The binder covers a patch of a ferritin/DPS domain-containing protein where helical surfaces meet a short loop. Hydrophobic side chains line the helices, with polar and charged groups around them. All structures and binding effects described here come from computation, and none has been measured.

Target sequence: METAETTNHPENHELVLMMSNKPEASQSSDISQKLVLLASFVKELQTQSHLIHFNYEGSNFLDIHNFLKDQYELHLKQFDQLGEFVRILNYWMPMCSCGLKDALGSCFKNIESYECTSQLRVYYDNLGTLENMIKLIQPAVESSDLYDVAHYLAELLSQTSKACWMIRSVIRDKY

Starting binder sequence: DDDDEKLSAEEIQAVDRLLLLLYFSSPSAEKVSASELVEMMKKIKNNEATSEEIEKFIEKLKQ

The predicted pose of the binder on its target:
Amino acid sequence: METAETTNHPENHELVLMMSNKPEASQSSDISQKLVLLASFVKELQTQSHLIHFNYEGSNFLDIHNFLKDQYELHLKQFDQLGEFVRILNYWMPMCSCGLKDALGSCFKNIESYECTSQLRVYYDNLGTLENMIKLIQPAVESSDLYDVAHYLAELLSQTSKACWMIRSVIRDKY
Amino acid sequence: DDDDEKLSAEEIQAVDRLLLLLYFSSPSAEKVSASELVEMMKKIKNNEATSEEIEKFIEKLKQ
């Protein structure tokens, strides 16, 4: 655990400073902090997919509307599982939603246009970033003998890669 | 160049994503905490981080 200066004030670093009673830094502390960031990113995906579900228009409206319903329901489950692993590892989930979101800085791309293809391209871009984050944390998780976390991250990766393929098939420009 | 005094939103996003991905690949060591990552991203957003500071942070992440 990296020592924080103070934790009595809820700020964006609250996300990363709300540590368990574990007395010393460890690989599980580092992994837990990364899981919290993954959870934050997935929570943003939940909101974004839900908003596209509301605002999307086009000849494929019903397909996209229903697909994104499945996606935001899936993202809720993903957020839940990631948060529970943080708790299983004996670290706190942050209690401040603003702090959770702000810990991502500008890494999560926001939709800035109501144009339907643009909405999907932003979601696709974020899914790609999530995919990369998952791939990059896996070696550390496995080397720490956290095989339950590693197994779930493989499931999360599979779900994310499938969503990437499906959205890419919808937004490919040449058609 | 000193015209980077005002990073565009797209440039800030690209730098933040690079830092996040390097943080995720970083070995499990006590060298860089998530709090330090968030602090650096705030400095970049506010144009308070110099190129030298960012480069040193990147080197620290690669350890």

The binder's first helix reaches from the target's S106 loop to target K34 and L136, while its second helix lies beside target Q33, A103 and L104. Each variant is built on and compared with the baseline, the best design so far. Residues belong to the binder unless assigned to the target.

## Variant 1

In the first helix, Q13 hydrogen-bonds to the backbone of target S106 and touches target K109. F24 nestles among target K34, L37, L38, M133 and I137. What does Q13A+F24G do?

Result: Predicted binding is greatly reduced. The binder sits differently, and neither new residue keeps a lasting contact. Losing the aromatic ring probably leaves a hydrophobic hollow empty, although the lost glutamine may also matter.

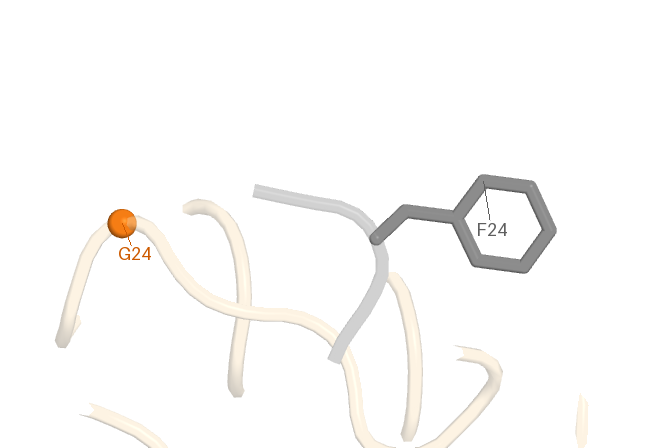
F24G, with the old binder overlaid on the new pose and no target residue near enough to draw; close-ups show old side chains in gray, new ones in orange and target residues in blue. These views use one predicted model apiece and draw its polar contacts as dashes; the text counts only contacts that most of the models share.

## Variant 2

Q13 meets the target loop, and A34, in the second helix, touches target Q33 and hydrogen-bonds to it through the backbone. How does Q13E+A34R fare?

Result: It ranks far lower, with no reliable placement on the target. Glutamate lacks glutamine's side-chain hydrogen-bond donor, and arginine may be too large for alanine's space. Either could be responsible.

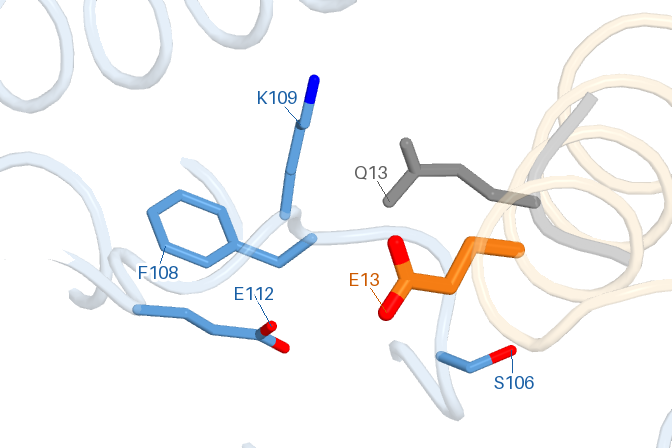
Q13E beside target S106, F108, K109 and E112.

## Variant 3

S25, at the end of the first helix, rests against target L136. I44, in the second, has no regular target contact. What follows from S25A+I44V?

Result: Predicted affinity is higher, and this becomes the baseline. A25 still touches target L136 and V44 stays off the interface, while Q13 and M41 lose some contact with the target loop. Alanine plausibly suits both a helix and a leucine neighbour better than serine does, but an indirect effect of V44 is possible.

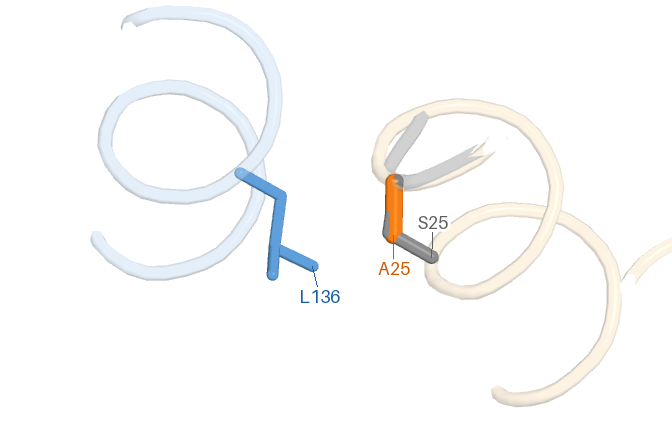
S25A next to target L136.

## Variant 4

L20, in the first helix, lies against target C107 and M133, and M41, in the second, against target L104. How does L20F+M41F compare?

Result: The predicted loss is large, and the binder finds no dependable position. Both swaps preserve hydrophobicity, so shape is the likely problem: rigid rings may not fit where more adaptable side chains do.

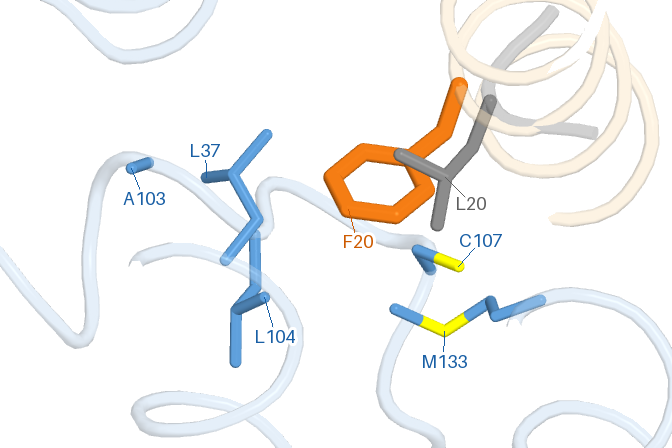
L20F with target L37, A103, L104, C107 and M133.

## Variant 5

A29, in the loop between the first two helices, touches target D30, while M41 meets target L104. What is the effect of A29P+M41L?

Result: The variant is predicted to bind better and takes over as the baseline. P29 stays against target D30, and L41 contacts target C107 as well as L104. R17 adds packing against target T129, and K45 against target G105. Proline may steady the loop and leucine may fit more snugly, but their shares cannot be separated.

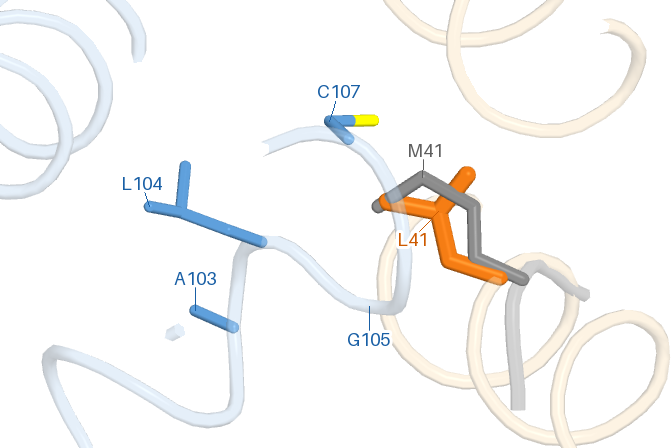
M41L among target A103, L104, G105 and C107.

## Variant 6

F24 now contacts target K34, L37, L38 and M133, and K45, in the second helix, leans on target G105. Where does F24L+K45R rank?

Result: It ranks much lower. L24 keeps most of those neighbours and reaches target I137, but loses target L38. R45 hydrogen-bonds to the backbone of target D102 and A103. Meanwhile, Q13 loses its hydrogen bond to target S106, and R17 its salt bridge with target D125. The new contacts seem not to offset a smaller side chain at 24 and a disturbed polar network.

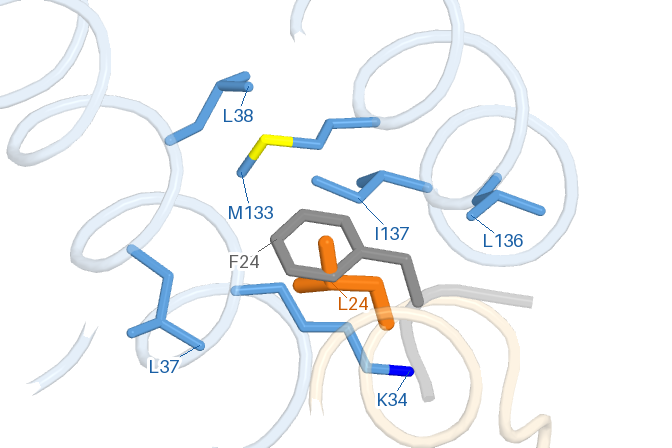
F24L amid target K34, L37, L38, M133, L136 and I137.

## Variant 7

D16, in the first helix, hydrogen-bonds to both the backbone and side chain of target S106. V38, in the second, touches target A103. What happens with D16N+V38L?

Result: Predicted binding is reduced. N16 keeps only the side-chain bond, and Q13 also loses its bond to the target S106 backbone. L38 extends to target L100 and K45 gains a salt bridge with target D102, but L41 leaves target L104. A looser hold on the loop, crowding by leucine, or both could explain the drop.

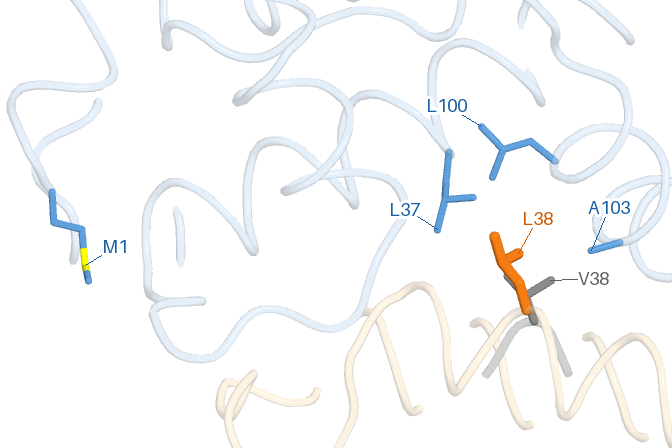
V38L near target M1, L37, L100 and A103.

## Variant 8

A34 sits against target Q33, whereas K42, further along the second helix, makes no sustained target contact. What does A34T+K42R do?

Result: Predicted binding is essentially unchanged, so the baseline stays. T34 still meets target Q33, and R42 remains clear of the target. Position 34 apparently has room for a small branched side chain.

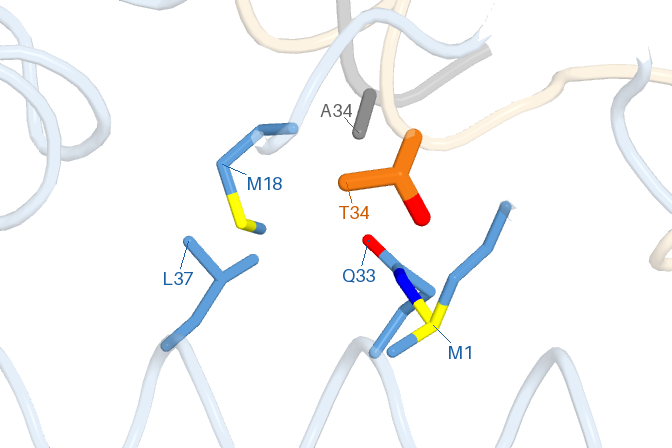
A34T with target M1, M18, Q33 and L37.

## Variant 9

D4 lies in the binder's N-terminal tail, off the interface. Y23, in the first helix, rests on target K34 and L37 and makes a backbone hydrogen bond to target K34. How does D4P+Y23F fare?

Result: It ranks about level with the baseline and is not kept. F23 preserves those contacts, P4 adds none, and A34 regains its backbone bond to target Q33. The tyrosine hydroxyl appears dispensable.

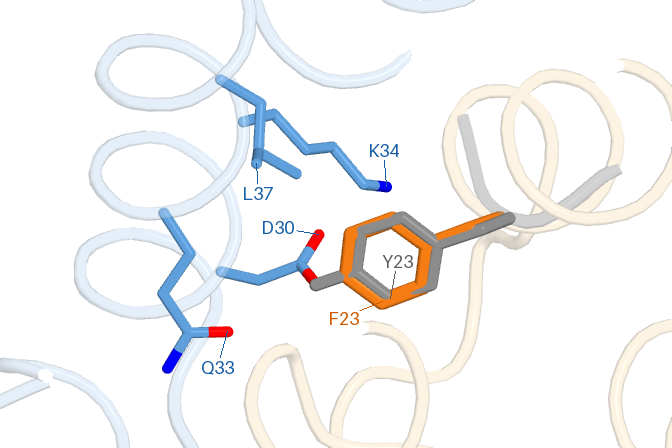
Y23F beside target D30, Q33, K34 and L37.

## Variant 10

S35, in the second helix, has no persistent target partner, and nearby V38 meets target A103. What comes of S35A+V38L?

Result: This variant is predicted to bind worse. A35 stays out of contact. L38 reaches target L15 as well as A103, but L41 loses target L104 and C107. Both variants carrying V38L separate L41 from target L104, suggesting that the longer side chain disrupts neighbouring packing.

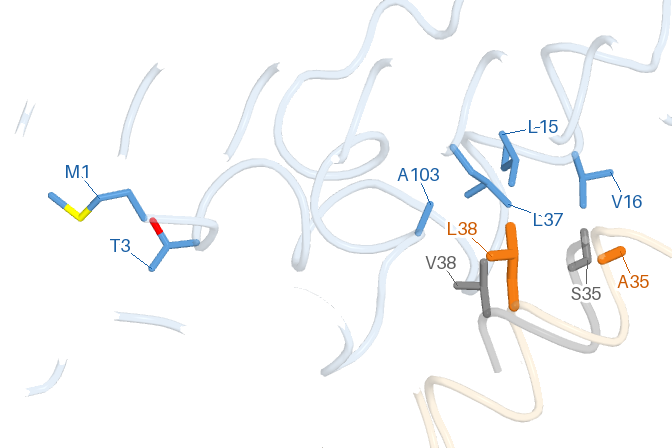
V38L and S35A with target M1, T3, L15, V16, L37 and A103.

## Variant 11

Neither K42 nor L61, in the third helix, regularly touches the target. How does K42R+L61M compare?

Result: There is no clear predicted gain or loss, and the baseline stands. Both new residues remain off the interface, where such conservative swaps probably matter little.

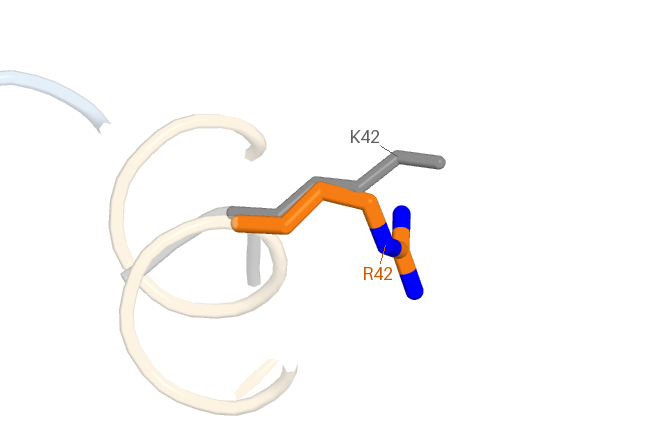
K42R, with no target residue near enough to draw.

## Variant 12

L21, in the first helix, fits against target N132, M133 and L136. A25, a turn later, also touches target L136. What is the effect of L21I+A25G?

Result: Predicted affinity is much lower, and the model cannot place the binder with confidence. Isoleucine branches closer to the backbone and may fit poorly, while glycine removes a methyl group and tends to destabilize helices. The cause could be either swap.

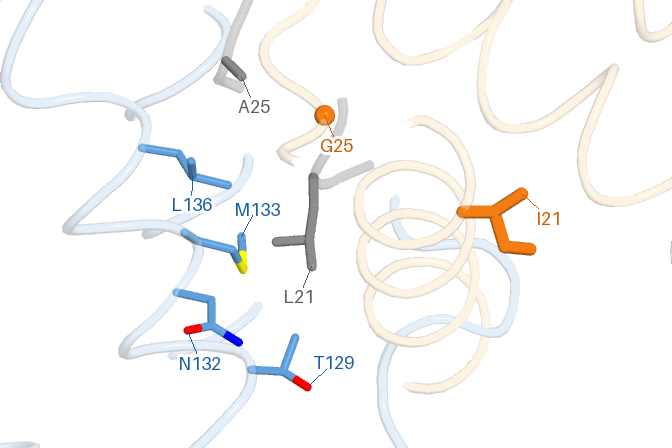
L21I and A25G overlaid on the baseline pose, with target T129, N132, M133 and L136.

## Variant 13

F24 occupies the space by target L37, L38 and M133, and K45 touches target G105. Where does F24K+K45V rank?

Result: It ranks far lower, with no trustworthy binding position. Burying a charge among hydrophobic groups, close to target K34, is probably costly. The shorter valine may also fail to reach the target loop.

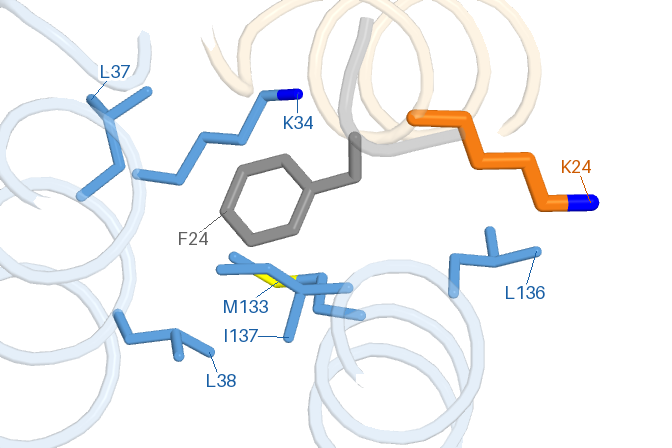
F24K overlaid on the baseline pose, with target K34, L37, L38, M133, L136 and I137.

## Variant 14

D16 bonds to target S106. Its neighbour R17 forms a salt bridge with target D125 and hydrogen bonds to target N126, T129 and the C107 backbone. What follows from D16S+R17H?

Result: The outcome is a predicted loss. S16 touches target S106 and C107 without hydrogen bonding, and H17 retains only target T129. Q13 loses its bond to target S106, and L41 its contact with target L104. The shorter side chains seem unable to sustain the network linking the target's loop and helix.

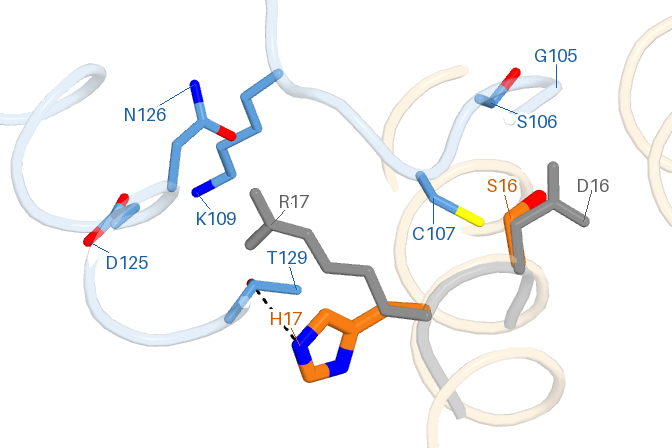
R17H and D16S with target G105, S106, C107, K109, D125, N126 and T129.

## Variant 15

I12, in the first helix, only grazes target S106, while F24 sits among target K34, L37, L38 and M133. What does I12H+F24Y do?

Result: Predicted binding is reduced. H12 remains marginal. Y24 hydrogen-bonds to the backbone of target K34 and L38 and reaches target L136 and I137, but Y23 loses target L37 and A25 loses target L136. Accommodating the hydroxyl may shift the helix away from these neighbours, though H12 cannot be ruled out.

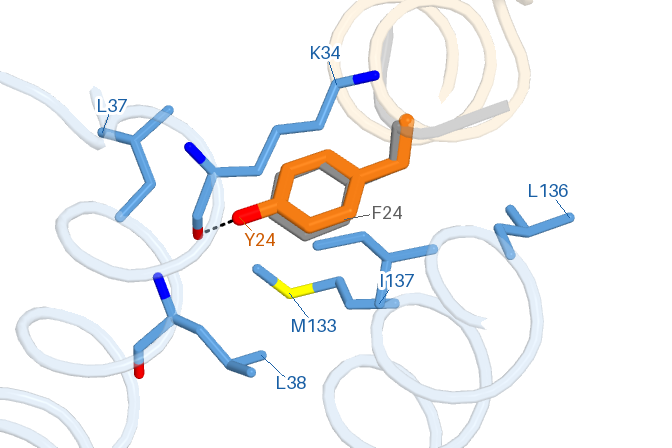
F24Y among target K34, L37, L38, M133, L136 and I137.

## Variant 16

L41 contacts target L104 and C107, and K45 lies against target G105. How does L41M+K45R fare?

Result: It ranks lower. M41 keeps target L104 but trades target C107 for G105. R45 only skims target D102, G105 and S106, and R17 loses its packing against target T129. This agrees with leucine fitting better at 41, although the arginine may contribute.

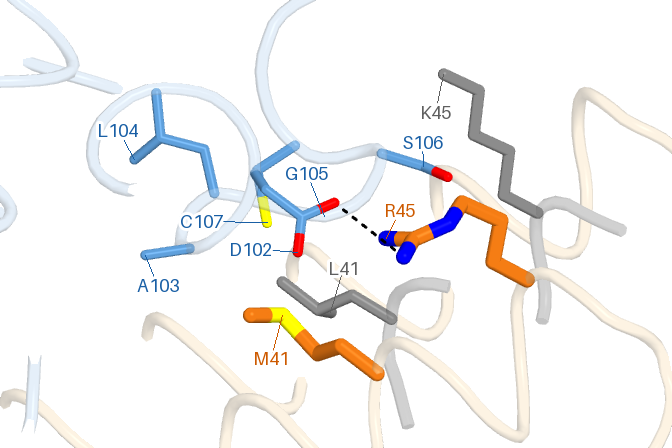
L41M and K45R with target D102, A103, L104, G105, S106 and C107.

## Variant 17

D16 hydrogen-bonds to target S106, and the binder's L37, in the second helix, just brushes the target's L37. What happens with D16P+L37R?

Result: A large loss is predicted, and the binder's position is uncertain. Proline cannot make aspartate's side-chain bonds and probably distorts the helix. Arginine may compound this by bringing charge to a hydrophobic edge.

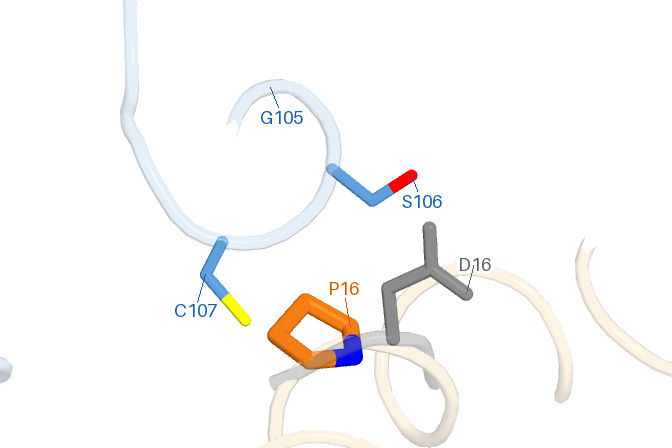
D16P beside target G105, S106 and C107.

## The best design and what the target favors

The best design overall is variant 5, which carries S25A+I44V+A29P+M41L. It is predicted to bind better than the starting binder, and its interface is modelled with confidence.

Final binder sequence: DDDDEKLSAEEIQAVDRLLLLLYFASPSPEKVSASELVEMLKKVKNNEATSEEIEKFIEKLKQ

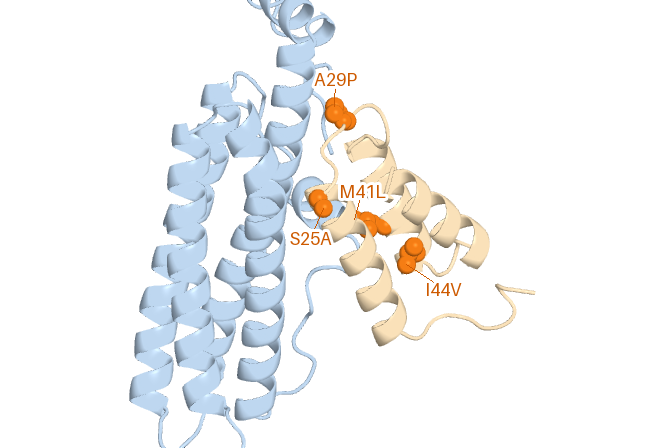
The final complex, with the target in pale blue, the binder in pale orange and side chains that differ from the start as orange spheres.

Because every variant pairs two swaps, preferences at single positions are inferences. The predictions favor a closely fitted hydrophobic face on the first helix: phenylalanine at 24 by target L37, L38 and M133, leucines at 20 and 21 around target M133, and alanine at 25 against target L136. Either tyrosine or phenylalanine serves at 23.

Beside this face, they favor a polar network, with Q13 and D16 bonding to target S106 and the long, positive R17 linking the target loop to target D125, N126 and T129. After a loop containing P29, the second helix does best with a small residue at 34, valine at 38, leucine at 41 and lysine at 45.

The predictions argue against shrinking position 24 or making it more polar, adding bulk at 20, 38 or 41, putting glycine or proline into the first helix, and trading the existing polar network for new contacts at the edge.